User: How can a small helical binder grip a target surface where greasy leucines and isoleucines lie among charged glutamates, lysines and arginines? The target is the Enterocin A immunity protein from Clostridium, and the binder has 77 residues.

Target: MDNNNVSINMKTIEKIINELKEIQNLTPEDAVKYRVNNLIEILAEVTNFNSEESIEDIIYLKMKEAMSKNPDLHVKLYMLYRGLNDGKISKEEAKEMYQNYVQMYPFDSMIY

Starting binder: DKNKYDEIKFFFKFGNKRIGRMSKKEREEVAEKLYEIEMLPMKIKEAIKKGSSSEEVNRLIDELEKVVKELVEVLMQ

In silico complex, binder last:
Amino acid sequence: MDNNNVSINMKTIEKIINELKEIQNLTPEDAVKYRVNNLIEILAEVTNFNSEESIEDIIYLKMKEAMSKNPDLHVKLYMLYRGLNDGKISKEEAKEMYQNYVQMYPFDSMIY
Amino acid sequence: DKNKYDEIKFFFKFGNKRIGRMSKKEREEVAEKLYEIEMLPMKIKEAIKKGSSSEEVNRLIDELEKVVKELVEVLMQ
């Protein structure tokens, strides 16, 4: 019953992001700037919980990308997009289905 | 790899967010990772300001990337 008051402090993550931006300004190496920018993007997403806008847009854009890269994924995302727009699939269901389909039908070797 | 980061970004934007549902042990692990992530940028800044070698700066960035990956893995479980 201790007072283990552990939580993710979003202001702490924002502070860390600002520190990383300062590193980008200090380093002369483009490779370091690139690696630090990727870290900033990941941490920024941690602070952006429950951003629900654009699930339709994200599905649509990935569906277009999949047309040439993985036709099976394209078909699954097209059906998902239609079901979402027709009101047959809720936004929460669509997020789960999207994540599952993208993992099931990858574009490249990053699956494991 | 850009596609790997795109999947991580999607998870945090739309994925199953478990921070409020995490066990006490998982929350403690997250707090430890955040502490390390808070400390490493300060070490990197100091190394750059001292004119440390590119190898030393990149080693510290390797450590930071490892801890961020570990944090993401805990959060994505």

Expert: It has to cover nonpolar patches while leaving charged groups with water or a partner. Every structure and binding outcome here is computed, and none is measured. Each variant is compared with the parent, the best design so far, and edits always refer to the binder.

User: Take F14Q/N58H. Phe14 rests on target Ile55, Ile58 and Lys95, and Asn58 hydrogen-bonds to target Arg35.

Expert: Predicted affinity is about unchanged, so the parent stays. The binder shifts, and Gln14 has no steady contact, while His58 hydrogen-bonds to target Glu29 and Arg35 and packs on Ala31 and Val32. Gains may offset losses.

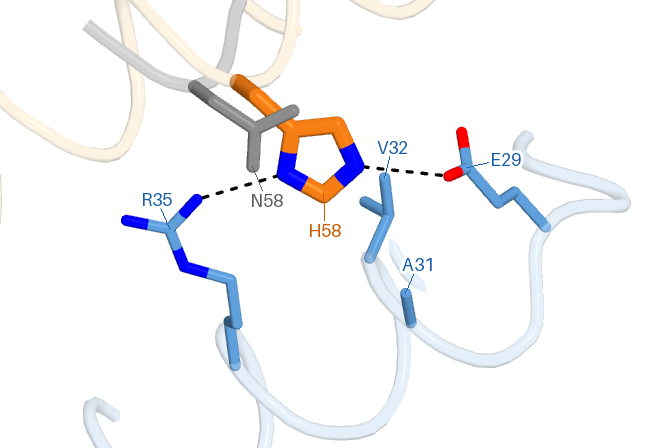
N58H beside target Glu29, Ala31, Val32 and Arg35, with the old side chain gray, the new one orange and target residues blue. These views use one predicted model apiece and draw its polar contacts as dashes; a bond that most other predictions lack is treated as absent in the text.

User: What about E7R/L64K? Glu7 has no steady partner, and Leu64 packs on target Leu39.

Expert: The variant is predicted to bind far worse, with no reliable pose. Putting a charge against Leu39 is a plausible cause, though Arg7 may contribute.

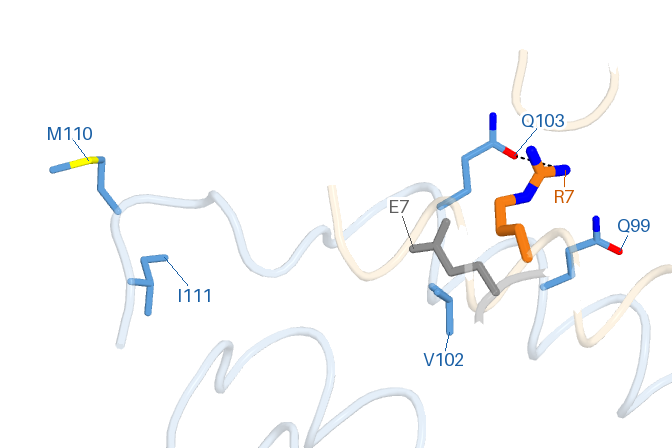
E7R near target Gln99, Val102, Gln103, Met110 and Ile111.

User: In Y5R/F14E/D62N, Tyr5 grazes target Ile42, Phe14 has its packing contacts, and Asp62 forms a salt bridge with target Arg35.

Expert: Predicted affinity falls sharply. In a shifted pose, Arg5 pairs with target Glu41 and Glu45, but Glu14 has no steady partner and Asn62 keeps only a hydrogen bond to Arg35. The weaker pairing and lost packing elsewhere may outweigh the new salt bridges.

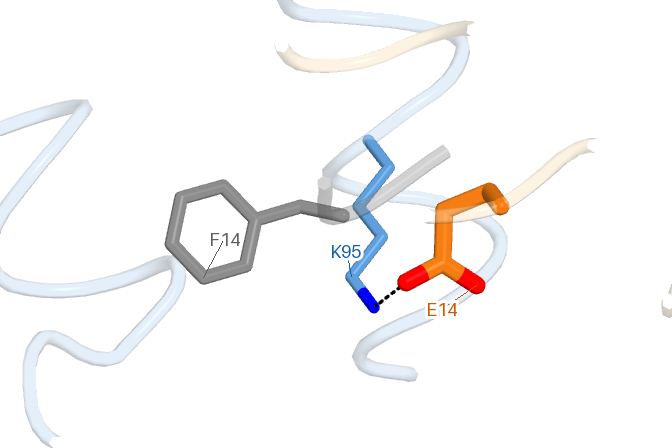
F14E near target Lys95, with the old binder laid onto the new pose.

User: And R27A/I37M/I48W? Arg27 brushes target Val6, Ile37 sits on target Ile16, and Ile48 on target Leu26 and Thr27.

Expert: This is expected to reduce affinity greatly, and no dependable pose emerges. Tryptophan may be too bulky beside Leu26, but its effect cannot be separated from the others.

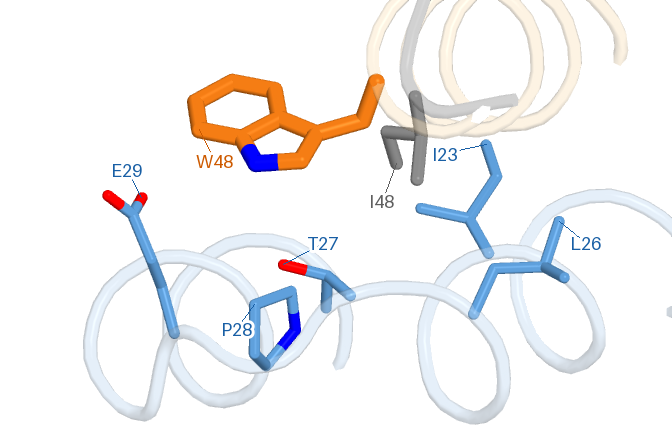
I48W laid onto the parent's pose near target Ile23, Leu26, Thr27, Pro28 and Glu29.

User: R27E/L34V/K45R changes Arg27 too. Leu34 contacts target Ile8, while Lys45 forms salt bridges with target Glu19 and Glu22 and packs on Ile23 and Leu26.

Expert: Predicted binding stays about level, and the parent is kept. The pose moves, bringing Glu27 to target Ser7 and Val34 to Thr12 and Ile13. Arg45 retains only Leu26, which suggests those salt bridges are dispensable or compensated for.

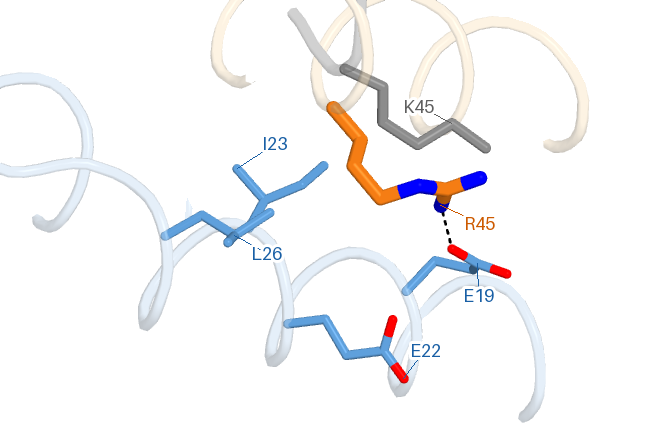
K45R with target Glu19, Glu22, Ile23 and Leu26.

User: How does E28I/A31L/L75P fare? Glu28 has no steady contact, Ala31 meets target Val6, and Leu75 meets target Ile8.

Expert: It is predicted to bind much worse. Leu31 still reaches Val6, but neither Ile28 nor Pro75 holds a contact, and binder Ile37 loses target Ile16. Proline may disturb the end of the third helix.

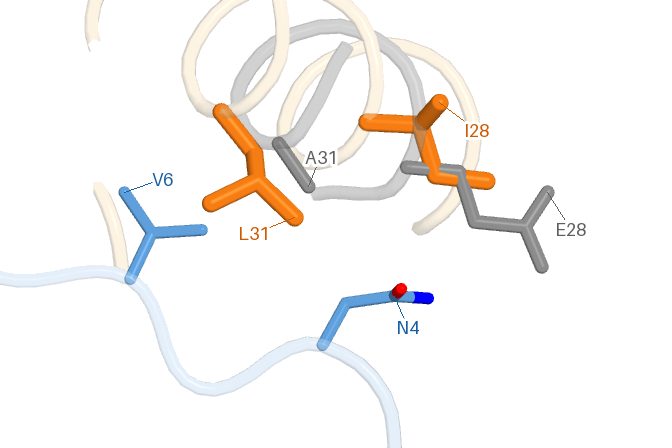
A31L and E28I near target Asn4 and Val6, with the old binder laid onto the new pose.

User: Consider I48L/K49R/I61L. Ile48 and Lys49 both touch target Leu26, Ile48 also touches Thr27, and Ile61 lies on target Val32 and Arg35.

Expert: Predicted affinity rises, and this becomes the parent. Both leucines keep the same partners, while Arg49 only skims target Glu22 and Leu26. The contacts do not explain the gain, though leucine generally suits a helix better than isoleucine.

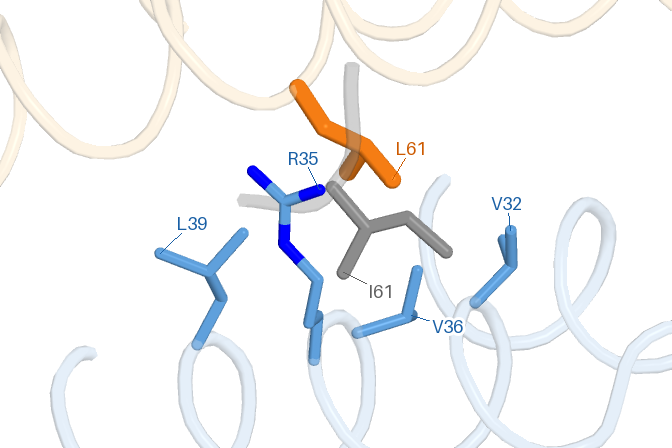
I61L among target Val32, Arg35, Val36 and Leu39.

User: What of I44N/S54R? Ile44 packs on target Ile23, and Ser54 hydrogen-bonds to target Glu29.

Expert: A large drop in affinity is predicted, with no trustworthy pose. Asparagine probably covers Ile23 poorly, and arginine, despite complementing Glu29 in charge, may not fit where serine does.

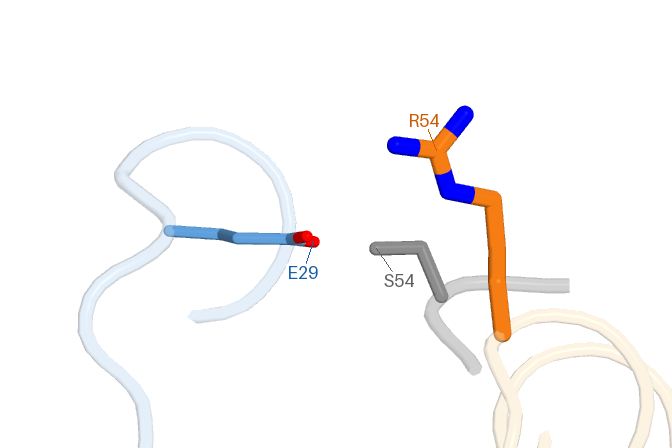
S54R laid onto the parent's pose beside target Glu29.

User: In N16E/L48R, Asn16 is a loop residue barely reaching target Glu92 and Lys95, and Leu48 covers target Leu26 and Thr27.

Expert: The variant is predicted to bind far worse, and its placement is uncertain. Arg48 would replace nonpolar packing with a charge, and Glu16 might repel Glu92.

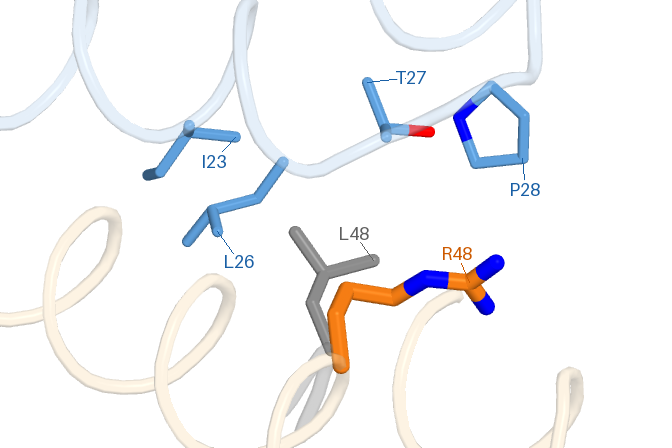
L48R laid onto the parent's pose near target Ile23, Leu26, Thr27 and Pro28.

User: How about Y5L/K9L/V72W? Tyr5 rests on target Ile42, Lys9 on target Glu45, and Val72 lightly touches target Ile42 and Val46.

Expert: These edits are expected to reduce affinity substantially. The binder shifts, leaving Leu5 and Trp72 without steady contacts. Leu9 still meets Glu45, but cannot complement its charge, which may be part of the cost.

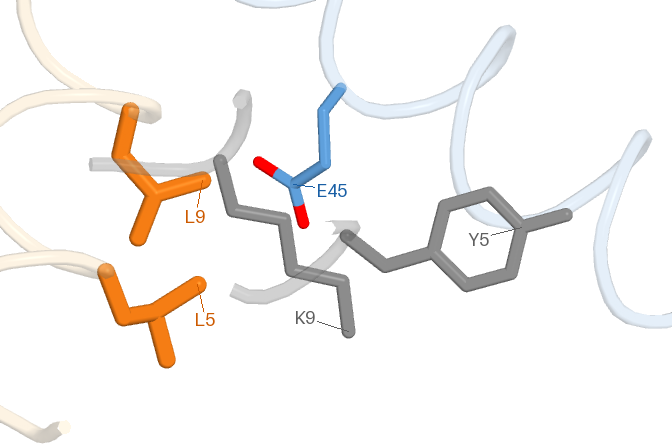
Y5L and K9L near target Glu45, with the old binder laid onto the new pose.

User: Now K45R/L75W. Lys45 still pairs with target Glu19 and Glu22, and Leu75 packs on target Ile8 and Phe49.

Expert: Predicted affinity falls steeply. In a shifted pose, Arg45 again keeps only target Leu26, and Trp75 moves to Ser7. K45R was tolerated earlier, so suspicion falls on the bulky tryptophan, although the accompanying residues differ.

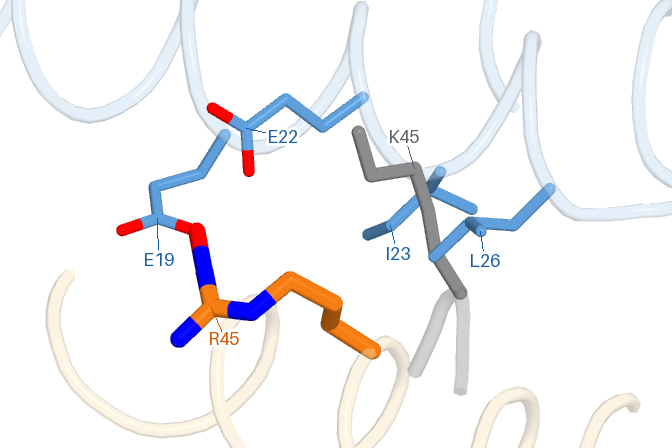
K45R beside target Glu19, Glu22, Ile23 and Leu26.

User: And M22A/L61W? Met22 touches target Val6 from a loop, and Leu61 lies on target Val32 and Arg35.

Expert: It is predicted to bind much worse. Ala22 keeps Val6 and adds a backbone hydrogen bond to target Asn4. Trp61 reaches target Leu20, Ile23, Arg35, Val36 and Leu39, yet binder Leu48 loses Leu26 and Ser54 loses Glu29. The large ring may pry its neighbors away.

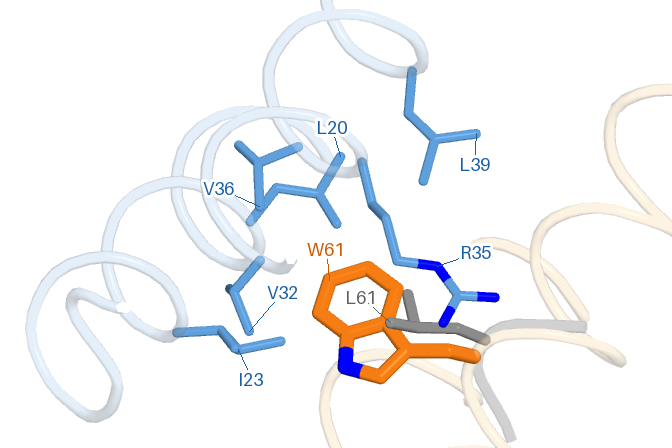
L61W among target Leu20, Ile23, Val32, Arg35, Val36 and Leu39, with the old binder laid onto the new pose.

User: What happens with K9R/R21Q/E65P? Lys9 contacts target Glu45, Arg21 has no steady partner, and Glu65 pairs with target Arg35 and packs on Leu39.

Expert: Predicted affinity drops greatly, and no convincing pose remains. Pro65 is the likeliest cause, since it removes a salt bridge and interrupts the helix's backbone hydrogen bonds.

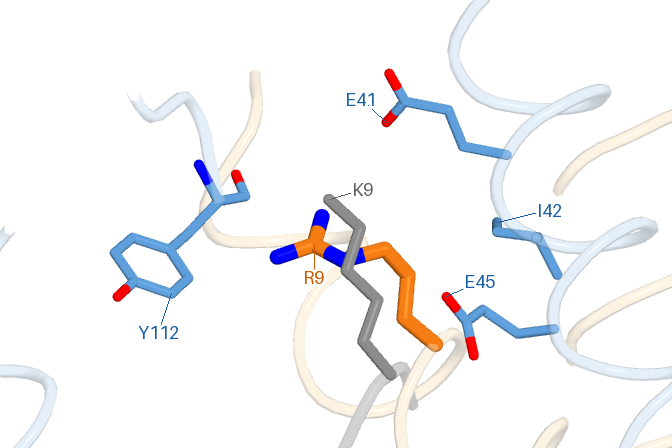
K9R laid onto the parent's pose near target Glu41, Ile42, Glu45 and Tyr112.

User: Take P41A/K45I. Pro41 sits on target Leu20, while Lys45 pairs with target Glu19 and Glu22 and packs on Ile23 and Leu26.

Expert: The pair is expected to enhance affinity, and becomes the parent. Ala41 lightly touches target Glu19, Leu20 and Ile23. Ile45 packs on Glu19, Glu22 and Ile23 without salt bridges, and binder Met42 gains Glu19. Removing proline may regularize the helix, and isoleucine may supply useful nonpolar cover, but neither edit is tested alone.

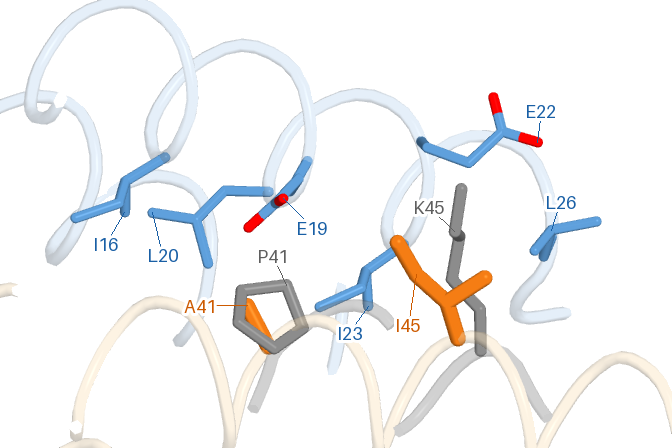
K45I and P41A facing target Ile16, Glu19, Leu20, Glu22, Ile23 and Leu26.

User: What about E38R/N58H? Glu38 packs on target Ile16 and pairs with Lys15, close to Glu19. Asn58 now hydrogen-bonds to target Glu29 and Arg35.

Expert: Little change in affinity is predicted, so the parent stands. Arg38 pairs with Glu19 but approaches Lys15, apparently trading one attraction and repulsion for another. His58 keeps both hydrogen bonds and adds target Val32.

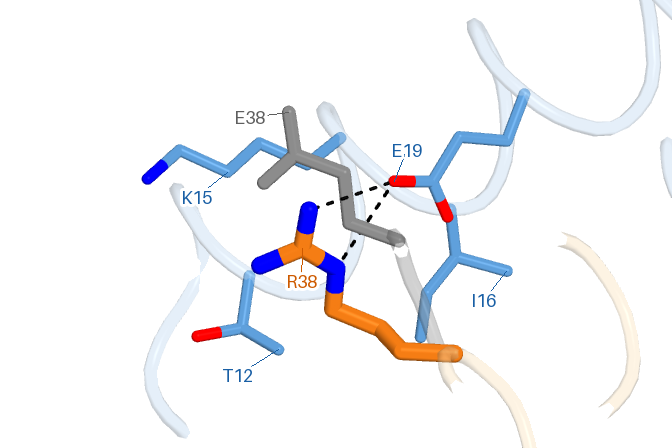
E38R with target Thr12, Lys15, Ile16 and Glu19.

User: In F10V/L34G, Phe10 rests on target Gln99, and Leu34 on target Asn9, Ile13 and Ile16.

Expert: This variant is predicted to bind worse. The pose shifts, Val10 has no steady contact, and Gly34 hardly reaches Ile16. Both edits remove packing surface, and glycine may also loosen the helix.

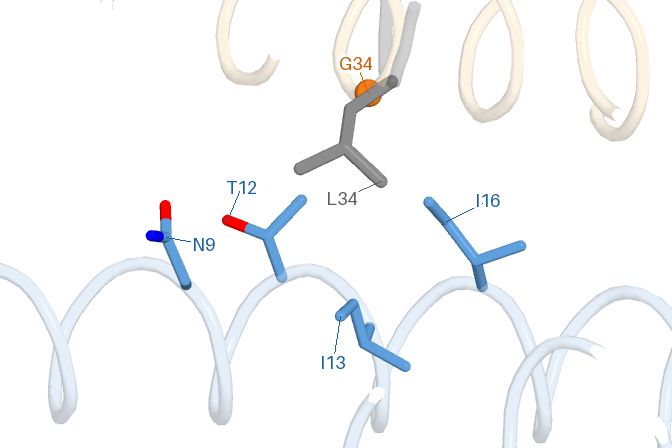
L34G near target Asn9, Thr12, Ile13 and Ile16.

User: And L34F/L61Q/E65V? Leu34 has those same partners, Leu61 covers target Val32, Arg35 and Val36, and Glu65 pairs with Arg35 beside Leu39.

Expert: Predicted affinity falls a long way, with no credible pose. Gln61 would put a polar group against valines, Val65 cannot pair with Arg35, and Phe34 may crowd its site. Any of these could contribute.

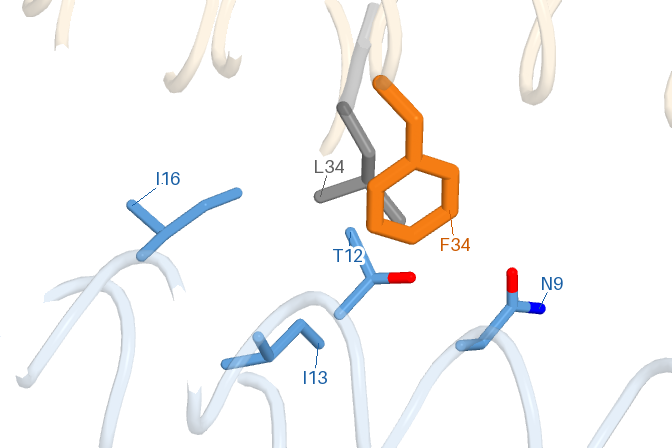
L34F laid onto the parent's pose near target Asn9, Thr12, Ile13 and Ile16.

User: Which design comes out best overall?

Expert: The one carrying I48L/K49R/I61L and P41A/K45I. It is predicted to bind better than the start, with a confidently modelled interface.

Final binder: DKNKYDEIKFFFKFGNKRIGRMSKKEREEVAEKLYEIEMLAMKIIEALRKGSSSEEVNRLLDELEKVVKELVEVLMQ

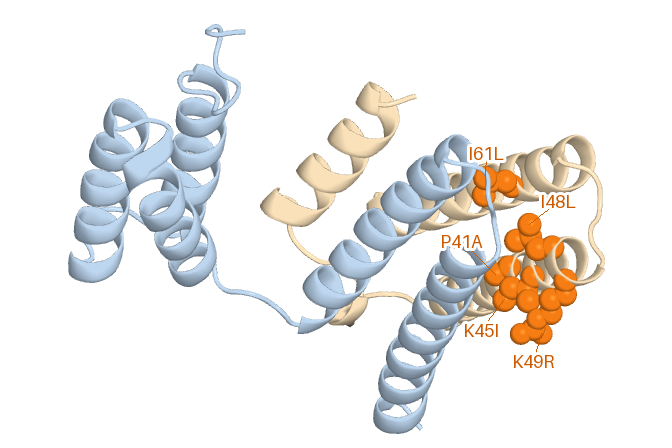
The final complex, with the target pale blue, the binder pale orange and side chains that differ from the start as orange spheres.

User: So what does this target want from a binder?

Expert: The predictions favor medium-sized nonpolar side chains along two binder helices. In the second helix, Leu34 and Ile37 cover target Ile16, and Ile44, Ile45 and Leu48 cover Ile23, with alanine nearby at binder position 41. In the third, Leu61 covers target Val32 and Val36, while Leu64 and Val68 cover Leu39.

Polar partners border this strip. Binder Asp62 and Glu65 pair with target Arg35, Ser54 and Asn58 hydrogen-bond to Glu29, Arg49 pairs with Glu22, and Lys9 with Glu41. Binder positions 38 and 58 appear to allow alternatives, and position 45 seems to need no charge.

The predictions argue against charged or polar groups at binder positions 44, 48, 61 and 64, tryptophan at 48, 61, 72 and 75, glycine at 34, and proline within the helices. Because the edits come in groups, each of these preferences remains an inference.